# Editing a helical minibinder against the S1 motif domain of bS1

The binder covers a surface made mostly of β-strands, where exposed hydrophobic side chains lie between charged loop residues. This surface belongs to the S1 motif domain of small ribosomal subunit protein bS1 from *Buchnera aphidicola* subsp. *Acyrthosiphon pisum*.

Target sequence: GAIITGIIKSLDKKNIIVKLPENLEGVIKLTEITRVYSETMINKLKIEDKILVKLSSFDRKNRIIYLTIH

Starting binder, 93 residues: DEEDEEIDKEIEKLEREVGSDEIEELKKNPNDDKNQRKILFLALKIFKILKEIDSSSSAKAKRKKAKKKLEEILDILEDILEEILESREKEEE

The predicted pose of the binder on its target:
């Protein structure tokens, strides 16, 4: 599957907002974050860090693209 | 009006990128990495345009037909994505 490099724009306990090319944004849900990262690794994530992502789903009502972590 | 022209230019550019041949290629080869990137960026661009249309009252009224067309394209892309996700689940078994 296609892997895209994103840049972390913002972090909170629920979501990571990821910058993508062409000023586009995707969202990584808490469930995906906890699936891939230990608590220690989550605490090390910072704004402007690179993260490898894949397309996961479309939320058309809220116009959000959800991503999974590679 | 400059905002309306920019929205129109974005819609025209997207419509040229999303011809019937491009959509058929995405359907035929949904697991190709290049095609999956196209699906992602098309969906993101469509969402961006739809947000811009919805945020402008004048654009919303003028662009009802374009909005409907963009929603139809999203329907197709979502169906392809579901196929991609099913393929990923089978490969993990």
């Amino acid at each position: 599957g296609a892997i895209i490099t994103g840049i972390i724009k913002s972090l909170d306990k629920k979501n990571i907002i990821v910058k993508l090319p062409e000023n586009l944004e995707g969202v990584i849900k808490l469930t995906e974050i906890t699936r891939v990262y230990s608590e220690t690794m989550i605490n090390k994530l910072k704004i402007e860090d690179k993260i490898l992502v894949k397309l996961s789903s479309f939320d058309r009502k809220n116009r959000i693209i959800y991503l999974t972590i590679h | 009006d400059e905002e309306d022209e920019e929205i129109d230019k974005e819609i025209e550019k997207l419509e040229r990128e999303v011809g019937s041949d491009e959509i058929e290629e995405l359907k035929k080869n949904p697991n190709d990495d290049k095609n999956q990137r196209k699906i992602l960026f098309l969906a993101l661009k469509i969402f961006k345009i739809l947000k811009e249309i919805d945020s402008s009252s004048s654009a919303k009224a003028k662009r009802k037909k374009a909005k409907k067309k963009l929603e139809e394209i999203l329907d197709i892309l979502e169906d392809i994505l579901e196929e991609i996700l099913e393929s990923r689940e089978k490969e993990e078994e």

Binder helix 3 runs across target Ile4, Leu24 and Ile65, while helix 4 lies along target Leu55, Phe58 and Arg60. All structures and binding outcomes are computational estimates, and none has been measured. Each design is compared with its parent, the best design so far. Residues are the binder's unless assigned to the target.

## Ser55 to Lys, Glu78 to Ile

Ser55 in helix 3 has no steady target contact. Glu78 in helix 4 rests against target Phe58 and forms a salt bridge with target Arg60. Predicted affinity is essentially unchanged, and the parent stays. Lys55 makes no steady contact, while Ile78 touches both target residues, so nonpolar contact may offset the lost charge pair.

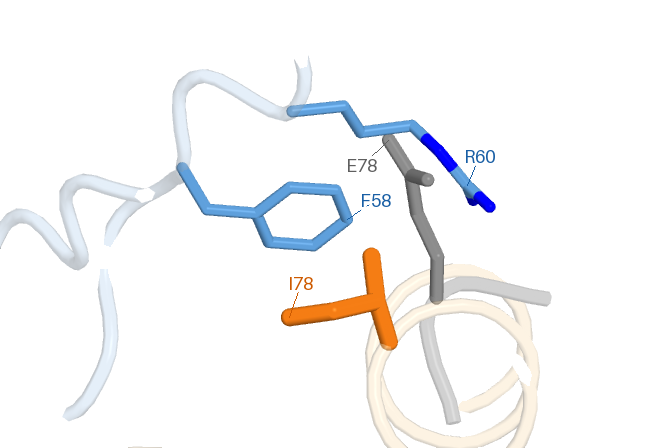
Glu78 to Ile beside target Phe58 and Arg60, with the old side chain gray, the new one orange and target residues blue. Each close-up shows one of several predicted models, with close polar atoms joined by dashes; the description keeps to bonds found in a majority of the models.

## Gln36 to Tyr, Leu44 to Val, Lys51 to Tyr, Arg88 to Tyr

Leu44 contacts target Leu24 and Ile65. Gln36, Lys51 and Arg88 hydrogen-bond to the target backbone at Ala2, Arg63 and Leu55, respectively. The edits are predicted to destabilize the complex greatly, and no reliable binding mode emerges. Valine's shorter reach and the disturbance of three hydrogen bonds are both possible causes.

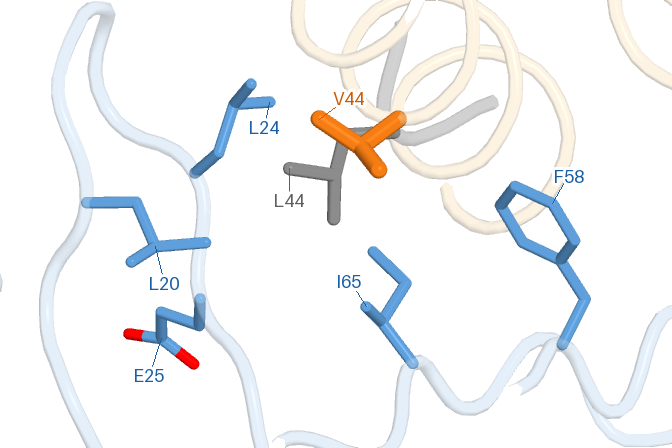
Leu44 to Val near target Leu20, Leu24 and Ile65.

## Arg37 to Lys, Leu44 to Asn, Asp75 to Asn, Glu78 to Arg

Arg37 touches target Ala2 and hydrogen-bonds to the target Ile3 backbone. Leu44 occupies the hydrophobic patch, and Asp75 and Glu78 pair with target Arg60. Predicted affinity decreases sharply, leaving the binder's placement uncertain. Asn44 would put an amide among nonpolar groups, and Arg78 might repel target Arg60.

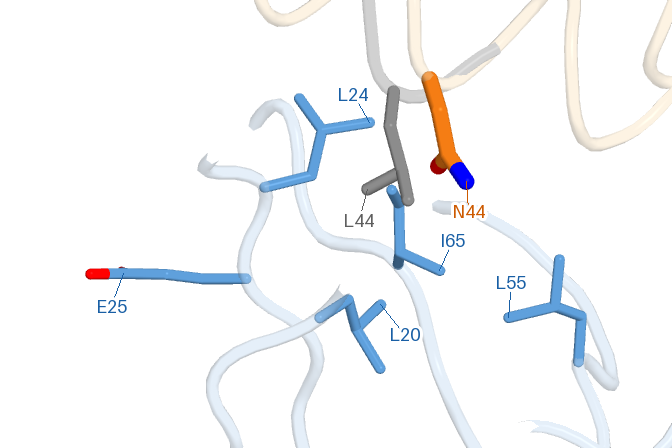
Leu44 to Asn near target Leu24, Leu55 and Ile65.

## Phe47 to Tyr, Lys48 to Arg

In helix 3, Phe47 lies against target Arg60, Arg63, Ile64 and Ile65, and Lys48 against target Leu24. The pair is predicted to stabilize the complex substantially, and this design becomes the parent.

Tyr47 keeps the contacts with target residues 63 to 65, while Arg48 hydrogen-bonds to the backbone of target Glu22 and Asn23. Asp75 also gains a backbone hydrogen bond with target Arg60. Arginine's several donors suit exposed carbonyls, and tyrosine's hydroxyl may suit a partly polar site, but the two contributions cannot be separated.

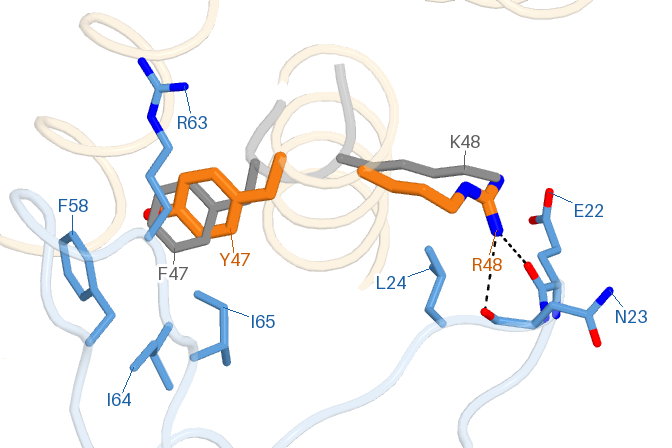
Phe47 to Tyr and Lys48 to Arg with target Glu22, Asn23, Arg63, Ile64 and Ile65.

## Lys13 to Arg, Asp33 to Lys, Phe41 to Met, Glu78 to Ile

Lys13 in helix 1 has no steady target contact. Asp33 touches target Ala2, Phe41 covers target Ile4, Pro21 and Leu24, and Glu78 pairs with target Arg60. This design is far inferior by the score, and its docking is unresolved. Losing the broad ring at 41 is one plausible cause.

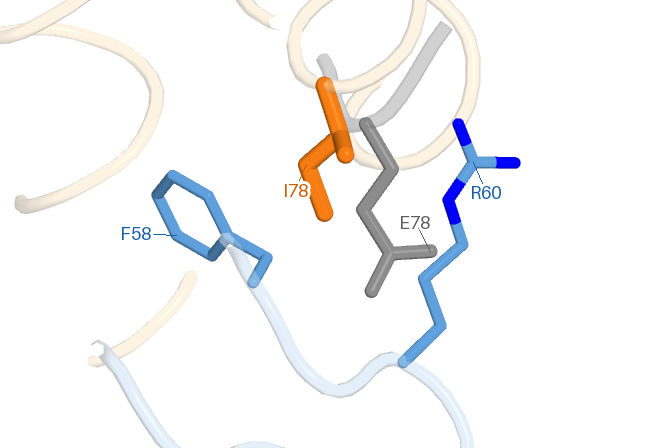
Glu78 to Ile beside target Phe58 and Arg60.

## Arg37 to Lys, Glu78 to Ile

In this parent, Arg37 contacts target Ile4, and Glu78 meets target Phe58 and Arg60. A large decrease in affinity is predicted. Lys37 touches target Ala2 instead, while Asp33 and Gln36 lose their hold on that residue. Ile78 keeps both neighbors without the salt bridge. It was tolerated in the starting binder, so the cost may come from Lys37 or from the changed background.

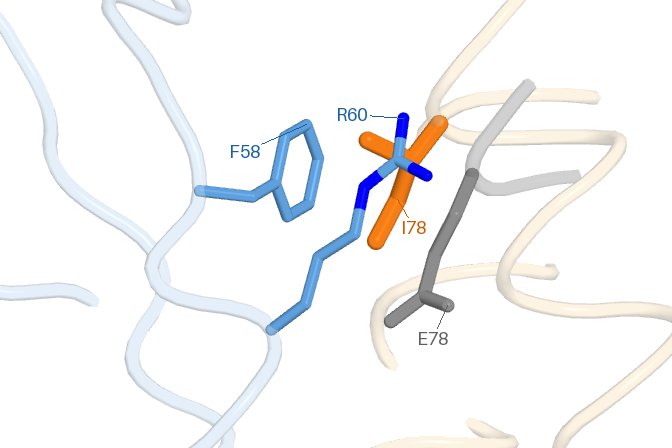
Glu78 to Ile with target Phe58 and Arg60.

## Glu78 to Val, Glu82 to Tyr

These glutamates, a turn apart in helix 4, each touch target Phe58 and form a salt bridge with target Arg60. Replacing both is predicted to destabilize the complex severely, and the model gives no dependable arrangement. Removing two negative charges beside the same arginine is a likely reason.

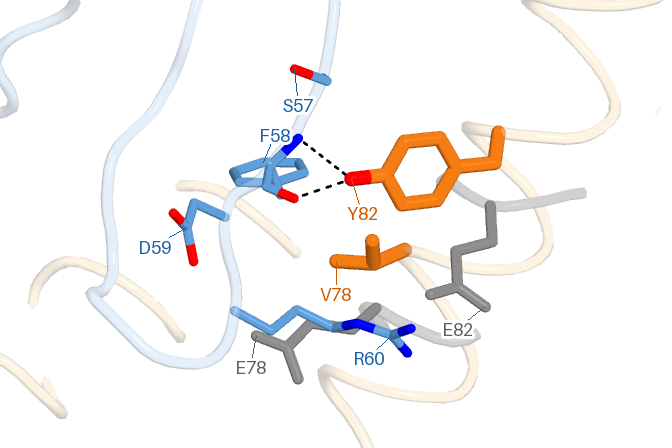
Glu78 to Val and Glu82 to Tyr near target Phe58 and Arg60.

## Asp33 to Lys, Phe41 to Met, Ser56 to Leu, Arg88 to Glu

Asp33 meets target Ala2, Phe41 spans three nonpolar target residues, and Arg88 hydrogen-bonds to the target Leu55 backbone. Ser56, in a loop, has no steady partner. Predicted affinity falls steeply. Met41 reaches only target Ile4, Lys33 and Leu56 make no steady contact, and Glu88 bonds to the target Gly1 backbone. Methionine seems to cover less of the patch than the ring does.

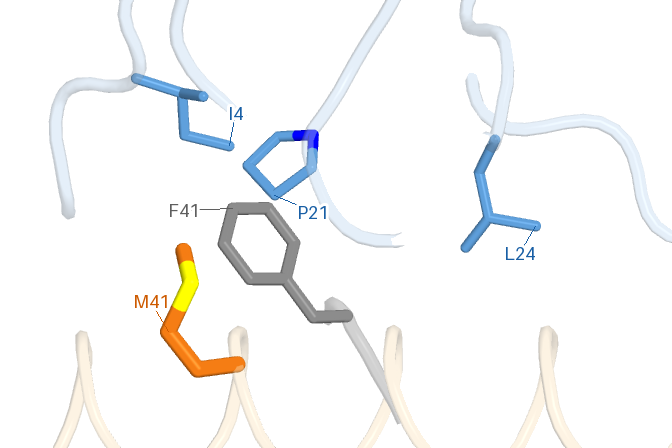
Phe41 to Met with target Ile4, Pro21 and Leu24.

## Asp33 to Met, Phe41 to Met, Leu50 to Ile, Glu82 to Arg

Asp33 and Phe41 sit at target Ala2 and the Ile4 patch, Leu50 leans on target Arg63, and Glu82 pairs with target Arg60. By the score, the result is much inferior. Met41 retains only target Pro21, Met33 grazes target Gly1, and Ile50 and Arg82 lose steady contact. Every edited site thins out, so the loss may be shared.

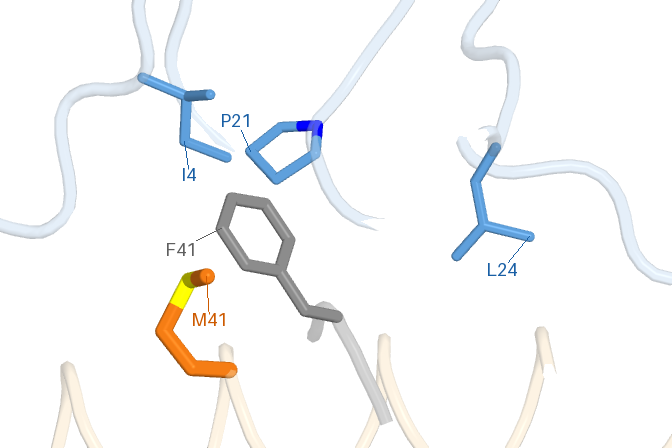
Phe41 to Met beside target Ile4, Pro21 and Leu24.

## Glu78 to Gln, Leu85 to His

Glu78 pairs with target Arg60, and Leu85 in helix 4 lies along the target strand from Leu55 to Phe58. The prediction is a strongly destabilized complex with no well-defined orientation. Glutamine removes a charge, and the more polar histidine may fit the strand less well than leucine.

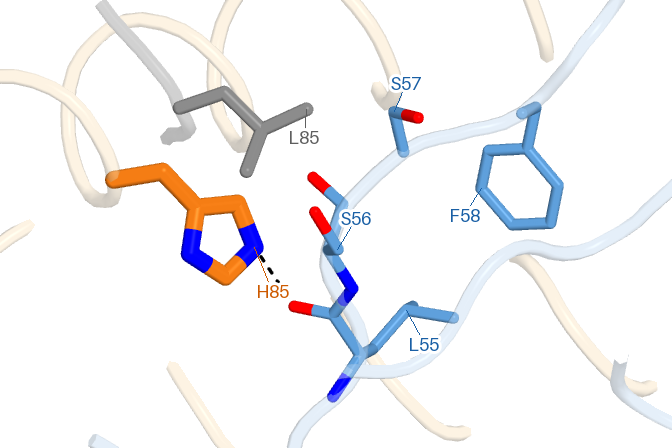
Leu85 to His along target Leu55, Ser56, Ser57 and Phe58.

## Leu40 to Met, Leu44 to Arg, Tyr47 to Phe, Leu50 to Ile

All four lie on helix 3. Leu40, Leu44 and Tyr47 converge on target Ile65, and Leu50 touches target Arg63. Predicted affinity decreases greatly. The binder shifts, and Met40 reaches five hydrophobic target residues, but Arg44 and Phe47 leave target Ile65 and Ile50 only brushes target Arg63. The charge at 44 may be unwelcome in this patch, despite the wider contact at 40.

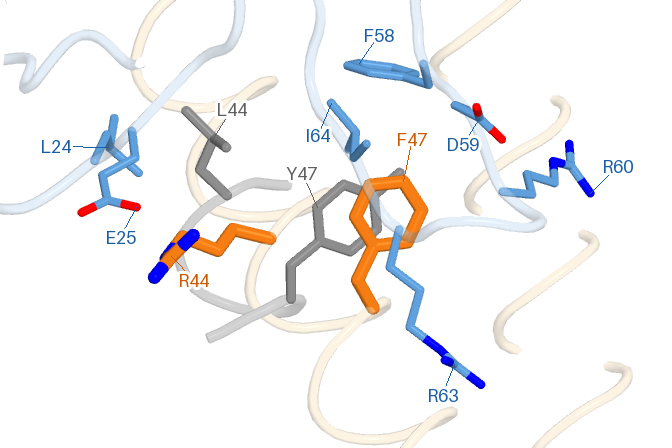
Leu44 to Arg and Tyr47 to Phe near target Leu24, Arg60, Arg63 and Ile64.

## Arg48 to Phe, Glu78 to Asp, Glu82 to Asn, Arg88 to His

Both arginines hydrogen-bond to the target backbone, and both glutamates pair with target Arg60. This combination is far inferior by the score and cannot be placed reliably. The Phe48 ring has no hydrogen-bond donor, Asp78 is shorter and Asn82 is neutral, so several polar links may fail together.

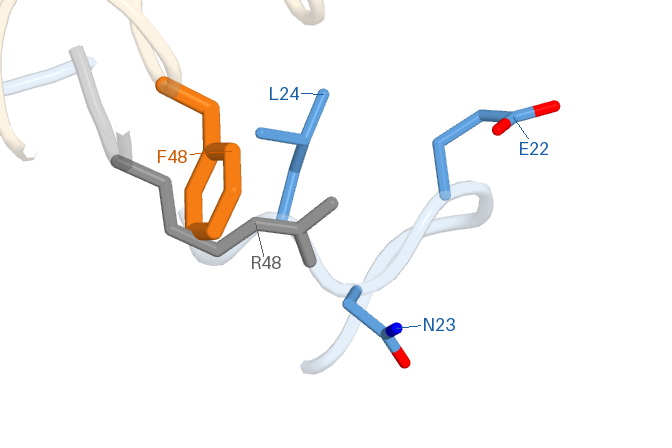
Arg48 to Phe beside target Glu22, Asn23 and Leu24.

## Asp33 to Leu, Lys45 to Arg, Leu50 to Asp, Glu82 to Pro

Asp33 touches target Ala2 and Leu50 target Arg63, while Lys45 and Glu82 form salt bridges with target Glu22 and Arg60, respectively. Marked destabilization is predicted, with the binding geometry left in doubt. Proline could distort helix 4 as well as remove a salt bridge, though the other edits may contribute.

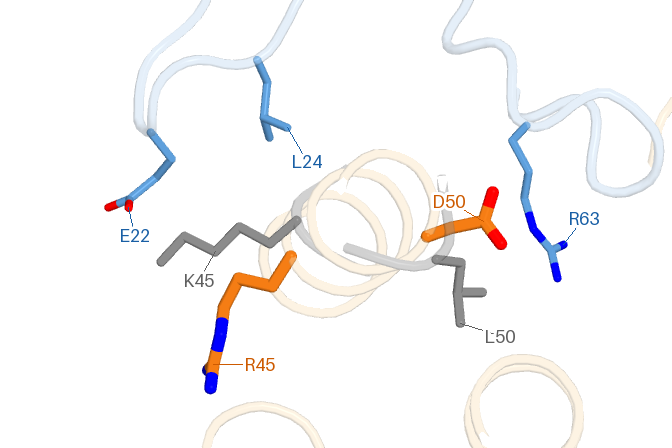
Lys45 to Arg and Leu50 to Asp with target Glu22, Leu24 and Arg63.

## Tyr47 to Phe, Glu78 to Asp, Asp79 to Ala, Leu85 to Trp

Tyr47 contacts target residues 63 to 65, Glu78 and Asp79 pair with target Arg60, and Leu85 follows target residues 55 to 58. Predicted affinity drops by a wide margin. In the shifted complex, Phe47 keeps its neighbors and adds target Phe58, but Asp78 and Ala79 make no salt bridge, and Trp85 touches only target Lys54. The contacts suggest that much of the cost lies in helix 4.

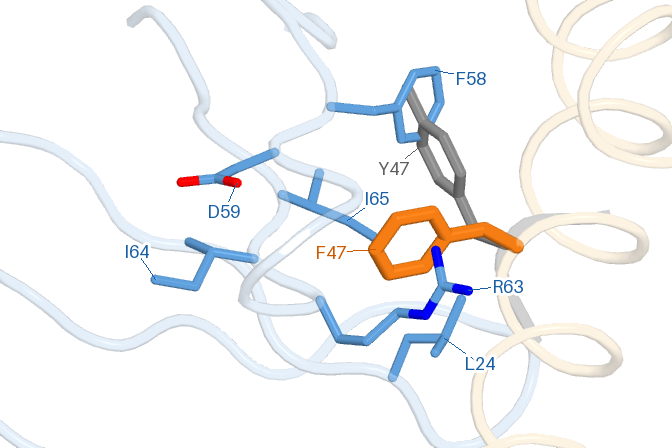
Tyr47 to Phe near target Phe58, Arg63 and Ile65, with the old binder superposed on the new pose.

## Arg37 to Phe, Tyr47 to Leu

Arg37 rests on target Ile4, and Tyr47 on target Arg63, Ile64 and Ile65. The edits are predicted to destabilize the complex considerably. Phe37 spreads over target residues 2 to 4, whereas Leu47 loses target Ile64. The missing ring may matter, but these modest contact changes do not explain so large a decline.

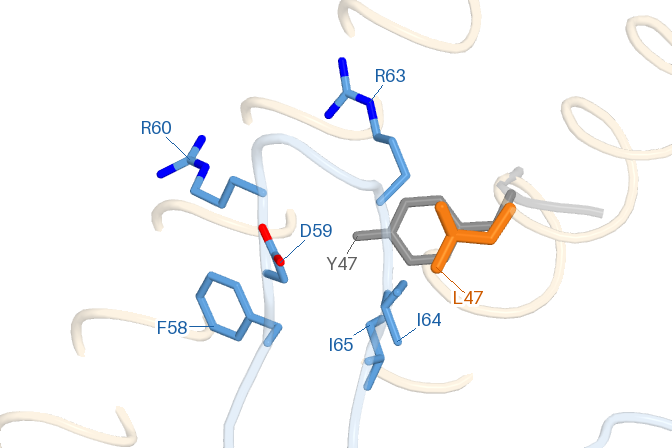
Tyr47 to Leu with target Arg63, Ile64 and Ile65.

## Arg37 to Pro, Leu40 to Ile, Arg48 to Lys, Asp75 to Glu

Arg37 and Leu40 touch target Ile4 and Ile65, respectively. Arg48 bonds to the backbone of target Glu22 and Asn23, and Asp75 pairs with target Arg60. The design is about level by the score, so the parent is retained. Pro37 contacts target Ala2 and Ile4, and Ile40 keeps target Ile65, while Lys48 and Glu75 only skim their partners. The hydrogen bonds of Arg48 thus appear dispensable here, which hints that Tyr47 contributed to the earlier gain.

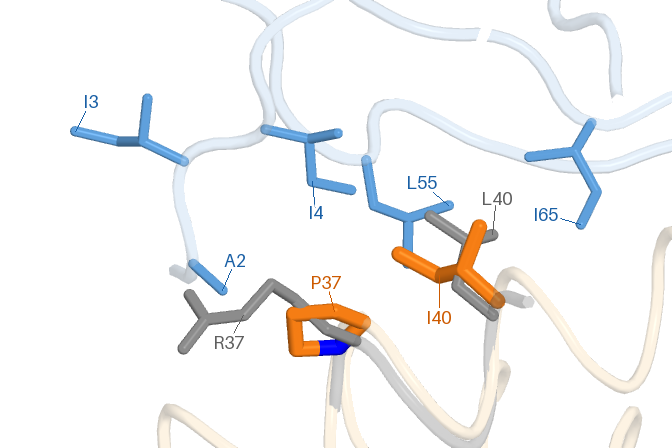
Arg37 to Pro and Leu40 to Ile near target Ala2, Ile4 and Ile65.

## Val18 to Ala, Glu22 to Val, Lys51 to Asn, Leu81 to Met

Val18 in a loop, the binder's Glu22 in helix 2 and Lys51 have no steady target contact in the parent. Leu81 in helix 4 touches only target Phe58. Predicted affinity increases, and the edits are carried forward.

Met81 reaches target Leu55, Phe58 and Ile65, and Asn51 hydrogen-bonds to target Arg63. Ala18 and Val22 stay clear of the interface, while Glu71 and Asp75 lose salt bridges. The long, flexible methionine probably fills the hydrophobic site better, although no edit is isolated.

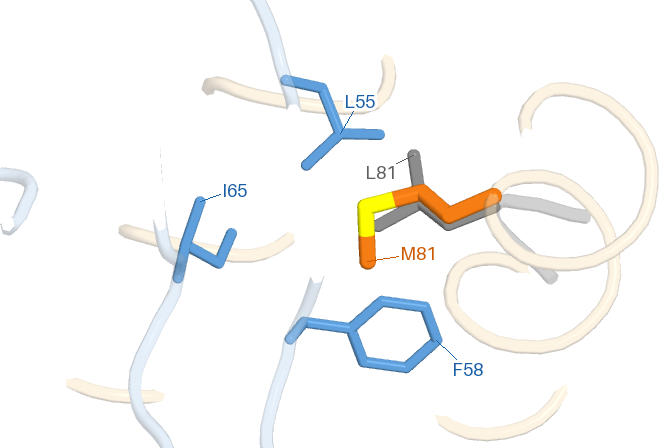
Leu81 to Met with target Leu55, Phe58 and Ile65.

## The resulting binder

The best design carries Val18 to Ala, Glu22 to Val, Phe47 to Tyr, Lys48 to Arg, Lys51 to Asn and Leu81 to Met. It is far superior to the start by the score, and its interface is modelled with confidence.

Final sequence: DEEDEEIDKEIEKLEREAGSDVIEELKKNPNDDKNQRKILFLALKIYRILNEIDSSSSAKAKRKKAKKKLEEILDILEDIMEEILESREKEEE

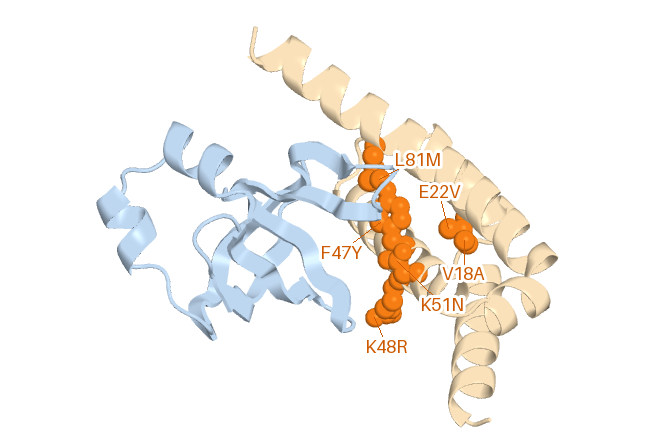
The final complex, with the target pale blue, the binder pale orange and side chains that differ from the start as orange spheres.

## What the target wants from a binder

The predictions favor continuous nonpolar cover of target Ile4, Leu24, Leu55, Phe58 and Ile65. This comes from Leu or Ile at 40, Phe41, Leu44, Met81 and Leu85, with Tyr47 bridging target Arg63 to Ile65. At the rim, they favor Lys45 for target Glu22, Arg or Lys at 48, Leu50 and Asn51 beside target Arg63, and acidic residues at 78, 79 and 82 near target Arg60.

The predictions disfavor shorter, polar or charged side chains at 44, Met at 41, Phe or Leu at 47, rings at 85, and removal of several acids near target Arg60. Because every design combines edits, these preferences are inferences about each position.